# Editing a nanobody against a sporulation protein

Target, a sporulation protein from Candidatus Egerieicola (possibly one domain of it): MTEPKTMMPHQLILEEKSRLSLTGVTGILSFDEACAVVETTLGQLTVEGQHLHIQKSDVETGDLVMDGQVNALSYKPLKKGGDGLLTRLLK

Starting binder, a 123-residue nanobody: QVQLQESGGGLVQAGDSLRLSCAASGRTSRINMMGWFRQAPGKEREFVAASGRGTYYADSVKGRFTISRNNAKNTVYLQMNSLKPEDTAVYYCVASKFYLDGLTTKAEFWAYWGQGTQVTVSS

In silico complex, binder last:
Amino acid sequence: MTEPKTMMPHQLILEEKSRLSLTGVTGILSFDEACAVVETTLGQLTVEGQHLHIQKSDVETGDLVMDGQVNALSYKPLKKGGDGLLTRLLK
Amino acid sequence: QVQLQESGGGLVQAGDSLRLSCAASGRTSRINMMGWFRQAPGKEREFVAASGRGTYYADSVKGRFTISRNNAKNTVYLQMNSLKPEDTAVYYCVASKFYLDGLTTKAEFWAYWGQGTQVTVSS
Repeated sequence: MTEPKTMMPHQLILEEKSRLSLTGVTGILSFDEACAVVETTLGQLTVEGQHLHIQKSDVETGDLVMDGQVNALSYKPLKKGGDGLLTRLLK
Repeated sequence: QVQLQESGGGLVQAGDSLRLSCAASGRTSRINMMGWFRQAPGKEREFVAASGRGTYYADSVKGRFTISRNNAKNTVYLQMNSLKPEDTAVYYCVASKFYLDGLTTKAEFWAYWGQGTQVTVSS
């Protein structure tokens, strides 16, 4: 059991390819109806789909729930600071 | 779960400085970002500044406003220098348990809002 910074467990549960529930979320890096990029304690998650929407009721616990048609899920490892994915996207 | 309390608003003259403070209480251990929005009469809420992994500013306030944060006290500050009449607004403290790097200007991603403090800049 880790302290608050890194140590919320991460779970991903996808129901019927239409409701995605996440725990251990630390950031939302981008979000639209076709693509969401979410930072988790175990890596960066990209969600590709259609009609993606965030449900607000679950933000209190660091949980994130989104609805929509989920077509793909992919993880990338967490990046070190200074030369990360975010730095490249900001250019 | 998170309550935000602003202080430091008031009436000042153009060119003056003012410092806003906002303290968070409640379940504060996972607040990744704190910041400020403002709303002038008859206008939509607009982003002012935020502190998270870095600092973020609206173009209209860059060089005049400085955000800082004391994480041990869960408090964010907004130093407002060279105030102009167009800075007149209700200033809202905001907080998020998520980092919102590319989404700071979107009010709907900020889960926690203070009650607001009035800043009036007379010419």

The site centred on the target's strand from Thr26 to Phe31, with Val59 and Glu60 in a nearby loop. The nanobody's third binding loop, CDR3, lay along that strand, while CDR1 reached Glu60 and CDR2 reached Glu39. Residues are numbered sequentially along each chain, not by an antibody scheme.

All structures and binding effects here were computed rather than measured, and they may be mistaken. At each step, a script edited the best design so far, called the parent.

## CDR3 along the target strand

Step 1 was Arg27Trp + Leu103Val. The binder's Arg27 had no stable contact, and its Leu103 rested on target Ile28, Leu29 and Ser30. Checked in silico, the pair looked like an upgrade and became the parent. Trp27 lay against the target's Thr2, Glu3 and Pro4, while Val103 touched Ile28, Ser30 and Phe31. The broad indole ring may have supplied useful new packing, though neither edit was tested alone.

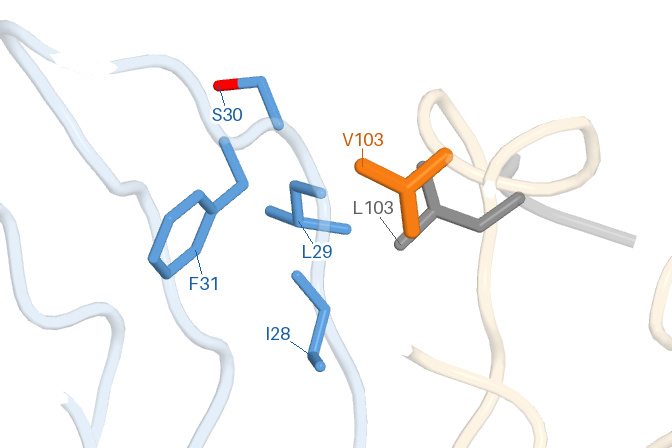
Leu103Val beside target Ile28, Leu29, Ser30 and Phe31, with the old side chain gray, the new one orange and target residues blue. Throughout, dashed lines are the polar contacts of just the one model drawn; only those that persist from model to model count as bonds in the text.

Step 2 was Phe98Trp + Tyr99Phe + Asp101Gly. Phe98 had touched target Val25, Ile28 and Asp63, while Tyr99 and Asp101 hydrogen-bonded to the strand, backbone to backbone. The trio likely favored complex formation, and all three edits were carried forward.

Trp98 hydrogen-bonded to the backbone of target Val25 and spread across Val25 to Ile28, Ser57, Val59 and Gly62 to Leu64. Tryptophan offers more surface than phenylalanine, plus a ring NH donor, which plausibly helped. The backbone pairing survived, and Phe99 added contact with target Leu29. Elsewhere, binder Arg30 and Lys97 formed salt bridges to target Glu60, with Lys97 also reaching Glu3.

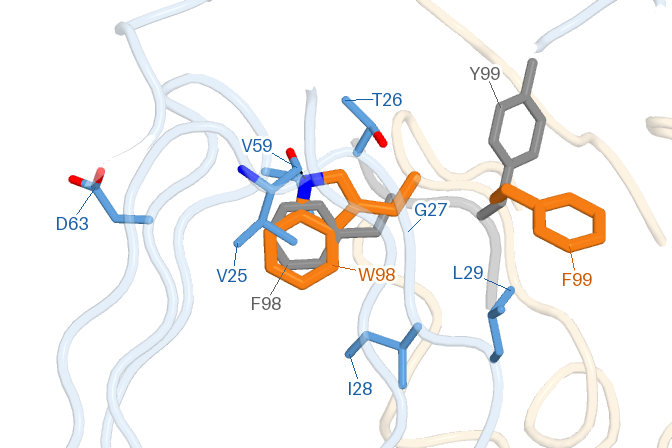
Phe98Trp + Tyr99Phe beside target Val25 to Leu29, Val59 and Asp63.

## CDR1 and the target's glutamates

Step 3 was Arg30Ser + Leu100Met + Tyr112Arg. Arg30 had bonded to both the backbone and side chain of target Glu60. Leu100 grazed Ile28, and Tyr112 leaned on Val59 and hydrogen-bonded to Glu60. These edits sharply weakened predicted binding, leaving no reliable pose. Replacing two partners of Glu60 at once may have been too costly.

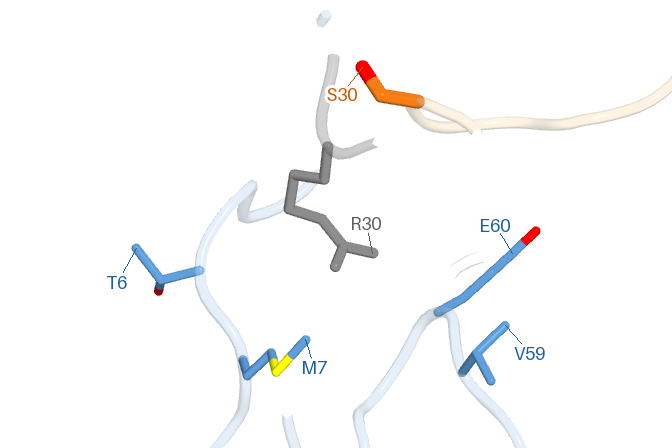
Arg30Ser near target Thr6, Met7, Val59 and Glu60.

Step 4 was Ser29His + Lys106Val. Ser29 had hydrogen-bonded to target Glu3 through backbone and side chain, while Lys106 only brushed Phe31. In silico, this was a major downgrade. Neither new residue held a contact, and binder Arg30 lost its bond to the Glu60 backbone. Histidine may have been too bulky to stand in for the small hydroxyl.

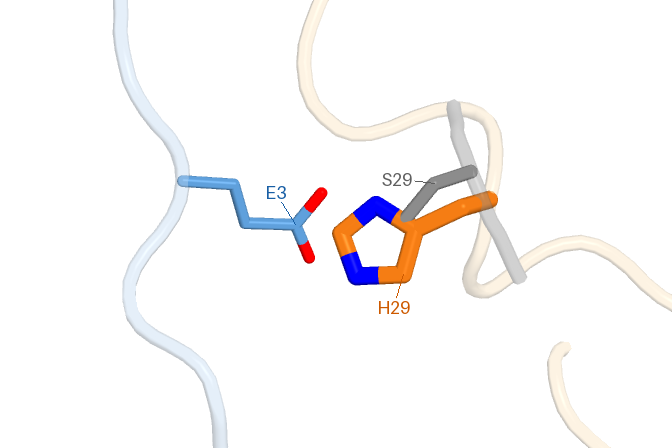
Ser29His near target Glu3, with the old binder laid onto the new pose.

Step 5 was Asn32Asp + Gly101Ser. Asn32 had no lasting contact, and Gly101 paired with the backbone of target Ile28. The edits likely disfavored the complex strongly. Ser101 kept that pairing and added a bond to the Leu29 backbone, but Asp32 found no partner and binder Trp27 came off the target's N-terminal segment. The local contacts did not explain that loss.

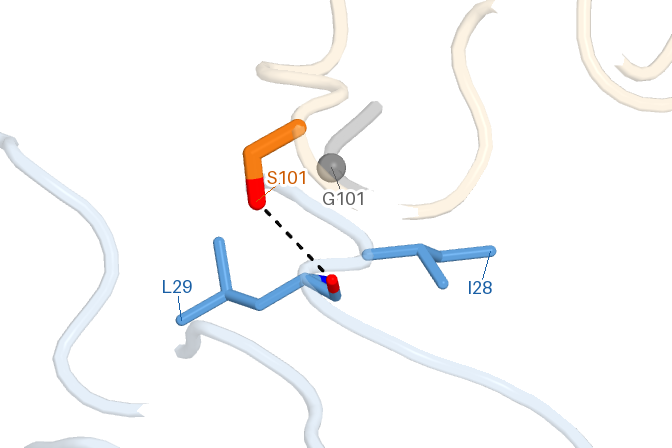
Gly101Ser beside target Ile28 and Leu29.

Step 6 was Arg30Tyr + Asn32Ser + Leu100Phe. Arg30 had held target Glu60, Asn32 was free, and Leu100 skimmed Ile28. Modelled binding became far weaker. Tyr30 and Ser32 made no consistent contact, Phe100 still only skimmed Ile28, and Trp27 again let go. Without the arginine, CDR1 may have lost a tether.

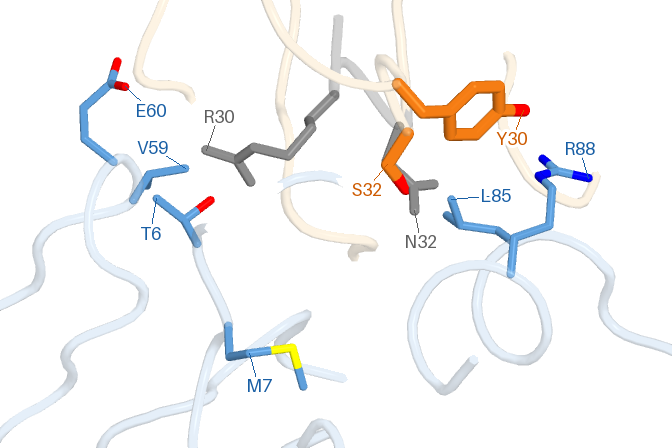
Arg30Tyr + Asn32Ser near target Thr6, Met7, Val59, Glu60, Leu85 and Arg88.

Step 7 was Arg30Ser + Val103Phe, replacing that Glu60 partner and the valine on target Ile28 and Ser30. The computational check showed a steep downgrade, with no trustworthy placement. Serine was probably too short to reach Glu60, and the phenyl ring may have crowded the strand.

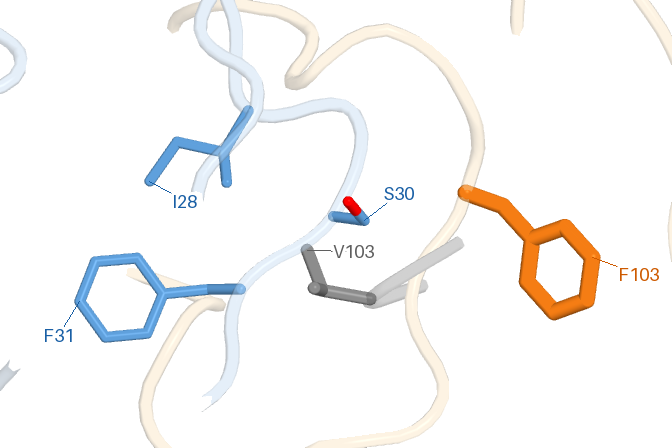
Val103Phe near target Ile28, Ser30 and Phe31, with the variant laid onto the parent's pose.

## The length of CDR3

Step 8 was Lys97Ile + Val103Phe. Lys97 had bridged target Glu3 and Glu60 and lain against Val59, while Val103 sat on Ile28 and Ser30. Complex formation was likely much less favorable, and no dependable pose emerged. Sharing Phe103 with step 7 cast suspicion on that ring without isolating it.

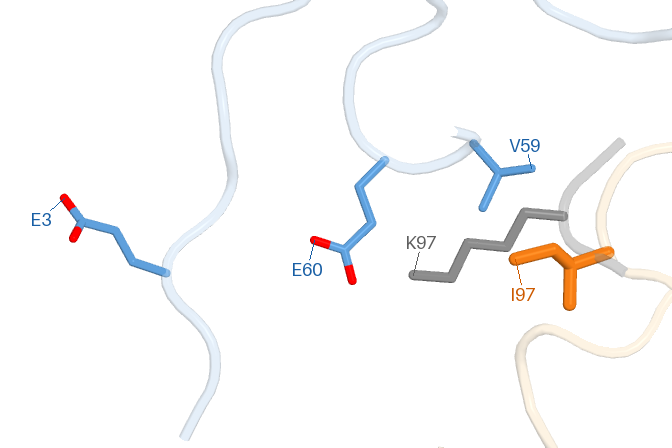
Lys97Ile near target Glu3, Val59 and Glu60.

Step 9 was Gly102Arg + Tyr112Asn. Gly102 had paired with the backbone of target Leu29, and Tyr112 touched Val59 and Glu60. The pair greatly reduced predicted binding. Arg102 kept the pairing and reached target Ser30, so a side chain could fit there. However, Asn112 lost the tyrosine's contacts, probably for lack of reach, and binder Trp27 detached.

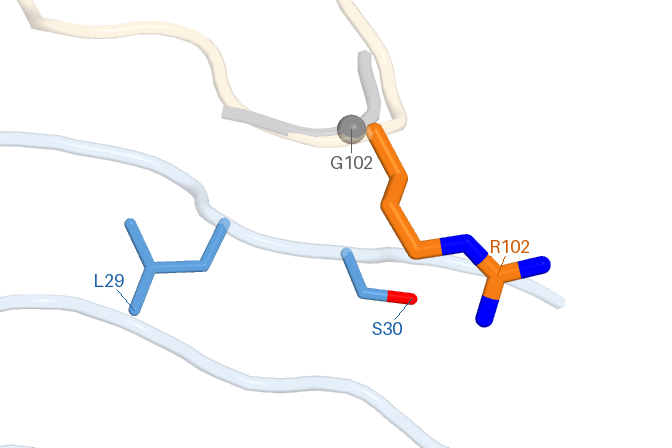
Gly102Arg beside target Leu29 and Ser30.

Step 10 was Arg53His + Lys97Tyr + Gly102Leu. Arg53 had formed a salt bridge with target Glu39, Lys97 bridged Glu3 and Glu60, and Gly102 paired with Leu29. In silico, this looked far worse. The binder had no convincing pose, so the effects of lost charge and added bulk could not be separated.

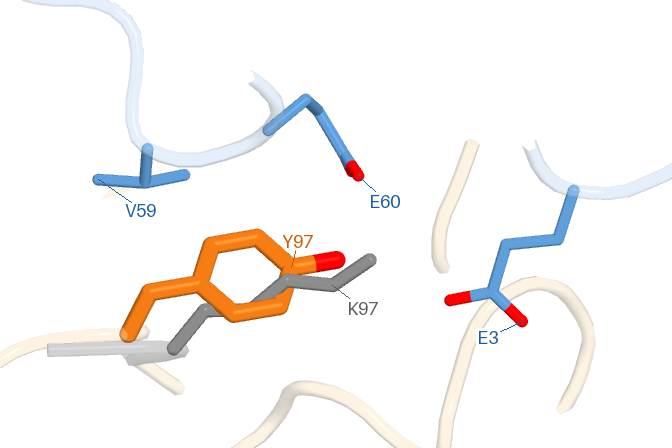
Lys97Tyr near target Glu3, Val59 and Glu60, with the variant laid onto the parent's pose.

Step 11 was Leu100Met + Val103Asp. Leu100 had grazed target Ile28, while Val103 rested on Ile28 and Ser30. The edits likely worked heavily against the complex, which could not be modelled with confidence. A carboxylate pressed against isoleucine would give up water without gaining a partner, a plausible cause.

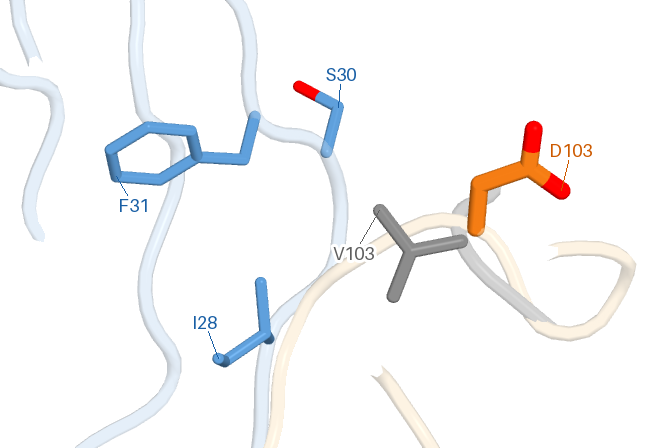
Val103Asp near target Ile28, Ser30 and Phe31, with the variant laid onto the parent's pose.

Step 12 was Arg53Asn + Phe99Ser + Phe109Trp. Arg53 had bridged target Glu39, Phe99 paired with the strand and covered Leu29, and Phe109 touched Ile28, Phe31 and Ile54. Predicted binding fell steeply. Asn53 lost the bridge, Ser99 kept only the backbone bonds, and Trp109 traded Phe31 for Leu64. Backbone pairing apparently could not compensate for the altered side-chain contacts.

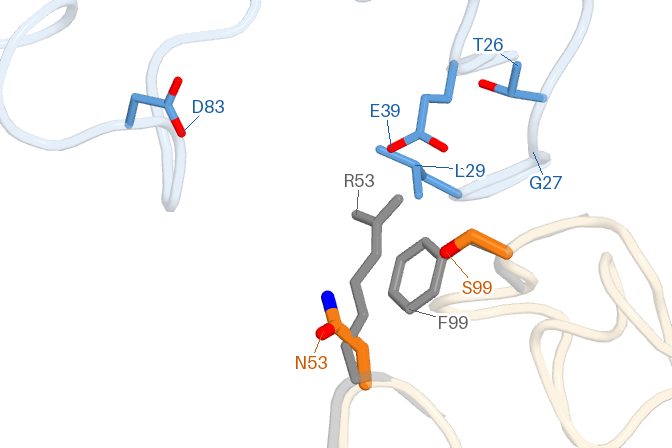
Phe99Ser + Arg53Asn near target Thr26, Gly27, Leu29, Glu39 and Asp83.

Step 13 was Leu100Phe + Phe109Ile. Leu100 had brushed target Ile28, and Phe109 sat among Ile28, Phe31 and Ile54. The model indicated a large downgrade and gave no credible pose. Together with step 12, this hinted that the hydrophobic patch suited phenylalanine's particular shape.

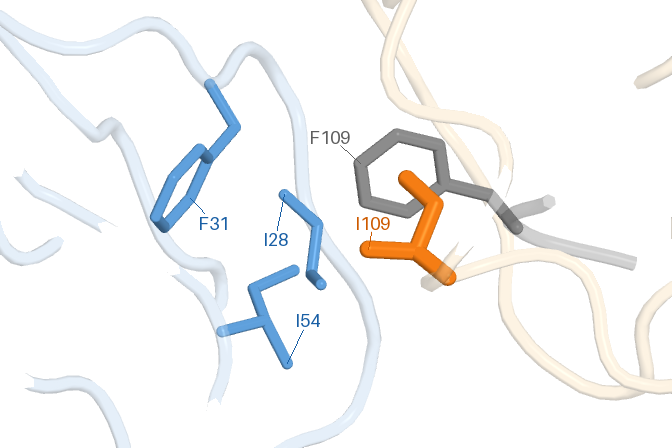
Phe109Ile near target Ile28, Phe31 and Ile54.

## Around target Val59 and Glu60

Step 14 was Arg30Tyr + Gly102Ile, replacing the binder's links to target Glu60 and Leu29. This likely disfavored the complex by a wide margin, and the pose became uncertain. Tyrosine had not reproduced the arginine's bonds in step 6, and isoleucine may also have strained CDR3.

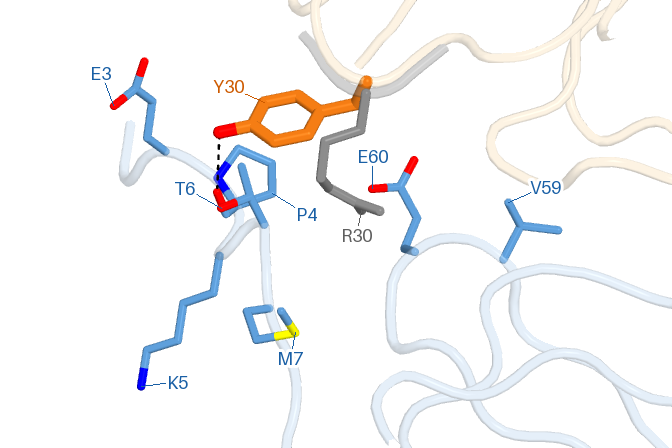
Arg30Tyr near target Glu3 to Met7, Val59 and Glu60.

Step 15 was Arg30Thr + Tyr112Lys. Both old residues had bonded to target Glu60, and Tyr112 also covered Val59. Computed binding weakened severely, with no settled pose. As in step 3, a positive charge at 112 apparently could not replace the lost arginine and aromatic ring.

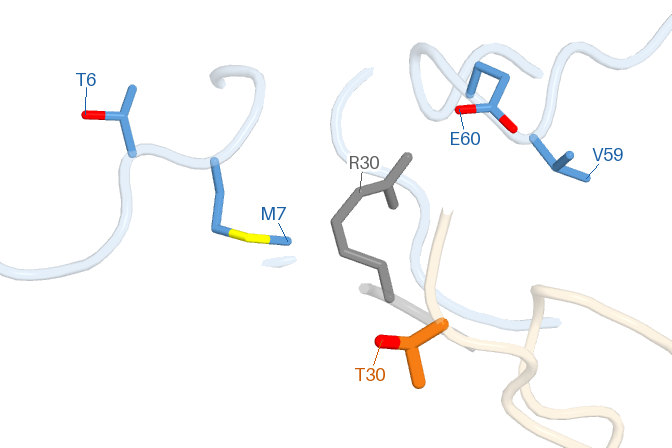
Arg30Thr near target Thr6, Met7, Val59 and Glu60.

Step 16 was Lys97Arg + Phe99Gln. Lys97 had bridged target Glu3 and Glu60 and touched Val59, while Phe99 paired with the strand and covered Leu29. In silico, this looked like a downgrade. Arg97 kept the charge but formed no bridges, only grazing Thr26, Val59 and Glu60. Gln99 kept the backbone bonds but left Leu29. Looser packing at either position could have been responsible.

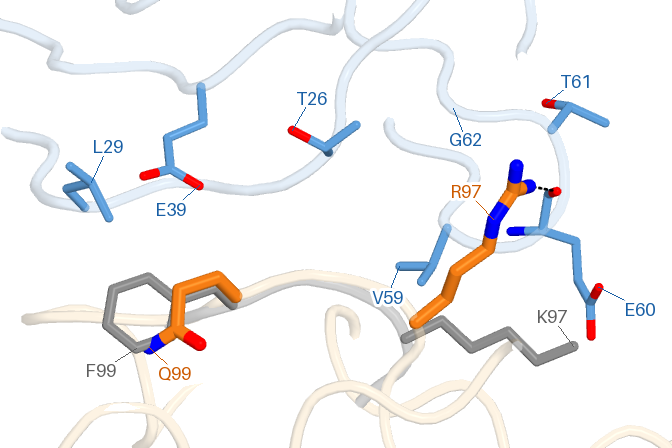
Phe99Gln + Lys97Arg near target Thr26, Leu29, Glu39 and Val59 to Gly62.

Step 17 was Ser96Thr + Lys97Leu. Ser96 had no regular contact, while Lys97 held its salt bridges and lay on target Val59 and Glu60. The pair likely favored complex formation and became the new parent.

Leu97 kept the packing without the charge, and Thr96 just reached Val59. Binder Gln1 and Tyr112 gained contacts with Glu60, although Arg30 lost its salt bridge. A snug nonpolar fit may have mattered more than exposed ion pairs, which compete with water. Isoleucine and tyrosine at 97 had fared poorly, but they differed in shape and came with other edits.

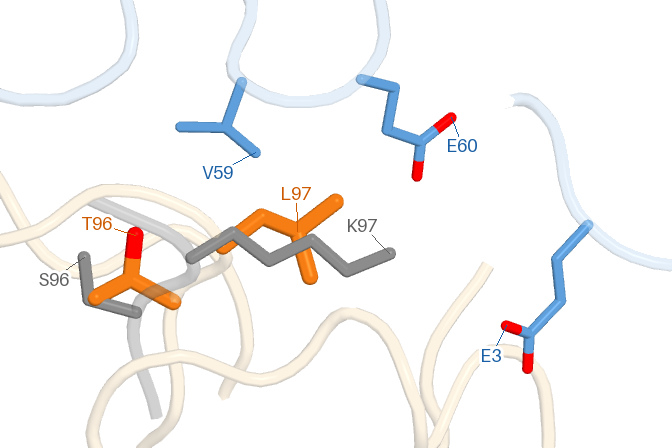
Lys97Leu + Ser96Thr near target Glu3, Val59 and Glu60.

## CDR2 and the middle of CDR3

Step 18 was Gly54Glu + Gly102Ile. The binder's Gly54 had no persistent contact, and Gly102 paired with target Leu29. The edits markedly weakened predicted binding and left the pose unresolved. Isoleucine branches close to the backbone and may have resisted a conformation that glycine allowed.

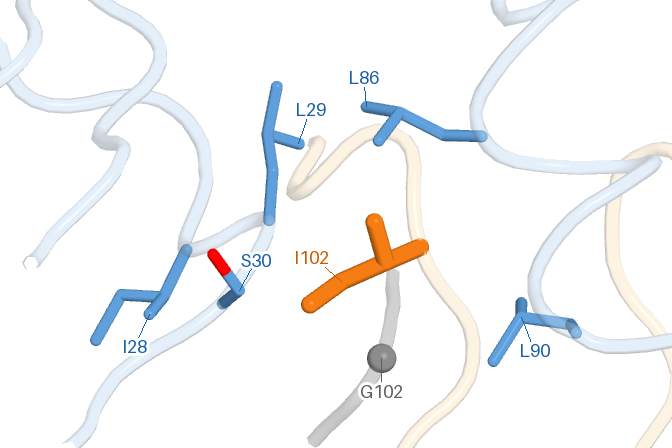
Gly102Ile near target Ile28 to Ser30, Leu86 and Leu90, with the variant laid onto the parent's pose.

Step 19 was Tyr56Arg + Gly102Ile. Tyr56 had lightly touched target Thr87, and Gly102 bonded to the Leu29 backbone. Checked in silico, this was a large downgrade with no reliable pose. Ile102 had now accompanied three different edits with the same result, making it a likely contributor.

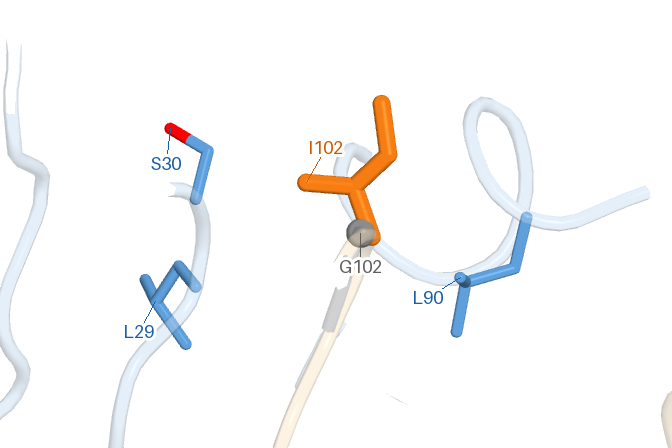
Gly102Ile near target Leu29, Ser30 and Leu90, with the variant laid onto the parent's pose.

## The whole interface

The best design came from step 17 and carried Arg27Trp + Ser96Thr + Lys97Leu + Phe98Trp + Tyr99Phe + Asp101Gly + Leu103Val. It was predicted to bind far better than the start, with a confidently modelled interface.

Final sequence: QVQLQESGGGLVQAGDSLRLSCAASGWTSRINMMGWFRQAPGKEREFVAASGRGTYYADSVKGRFTISRNNAKNTVYLQMNSLKPEDTAVYYCVATLWFLGGVTTKAEFWAYWGQGTQVTVSS

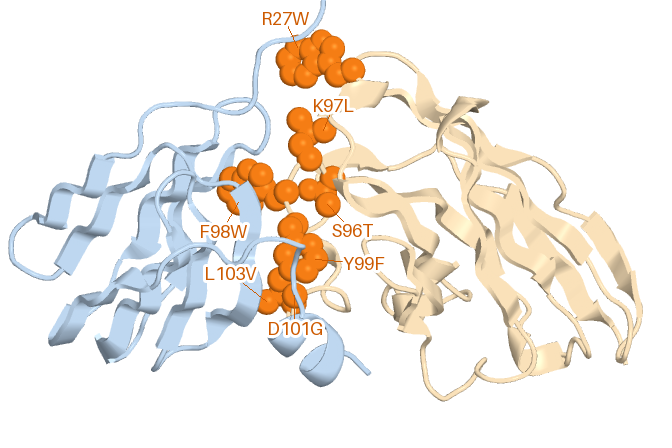
The final complex, with the target pale blue, the binder pale orange and side chains that differ from the start as orange spheres.

Because edits always came in groups, preferences at single positions remain inferences. The predictions favored a CDR3 that paired its backbone with target Thr26, Ile28 and Leu29 through binder positions 99, 101 and 102, with glycine at the last two. Around that pairing they favored well-fitted hydrophobic side chains: Trp98 between the strand and the Val59 region, Phe99 on Leu29, a compact Val103 on Ile28, and Phe109 against Ile28, Phe31 and Ile54.

At target Val59 and Glu60, they favored binder Leu97 and Tyr112 for packing, with Tyr112 and Arg30 supplying hydrogen bonds. Near target Glu3 and Pro4, they favored Trp27's broad ring and Ser29's small hydroxyl.

The predictions argued against replacing the binder's Arg30 or Tyr112, or placing isoleucine at 102, an aromatic or acid at 103, or a polar side chain at 99. Overall, they favored backbone pairing and close packing over preserving every salt bridge.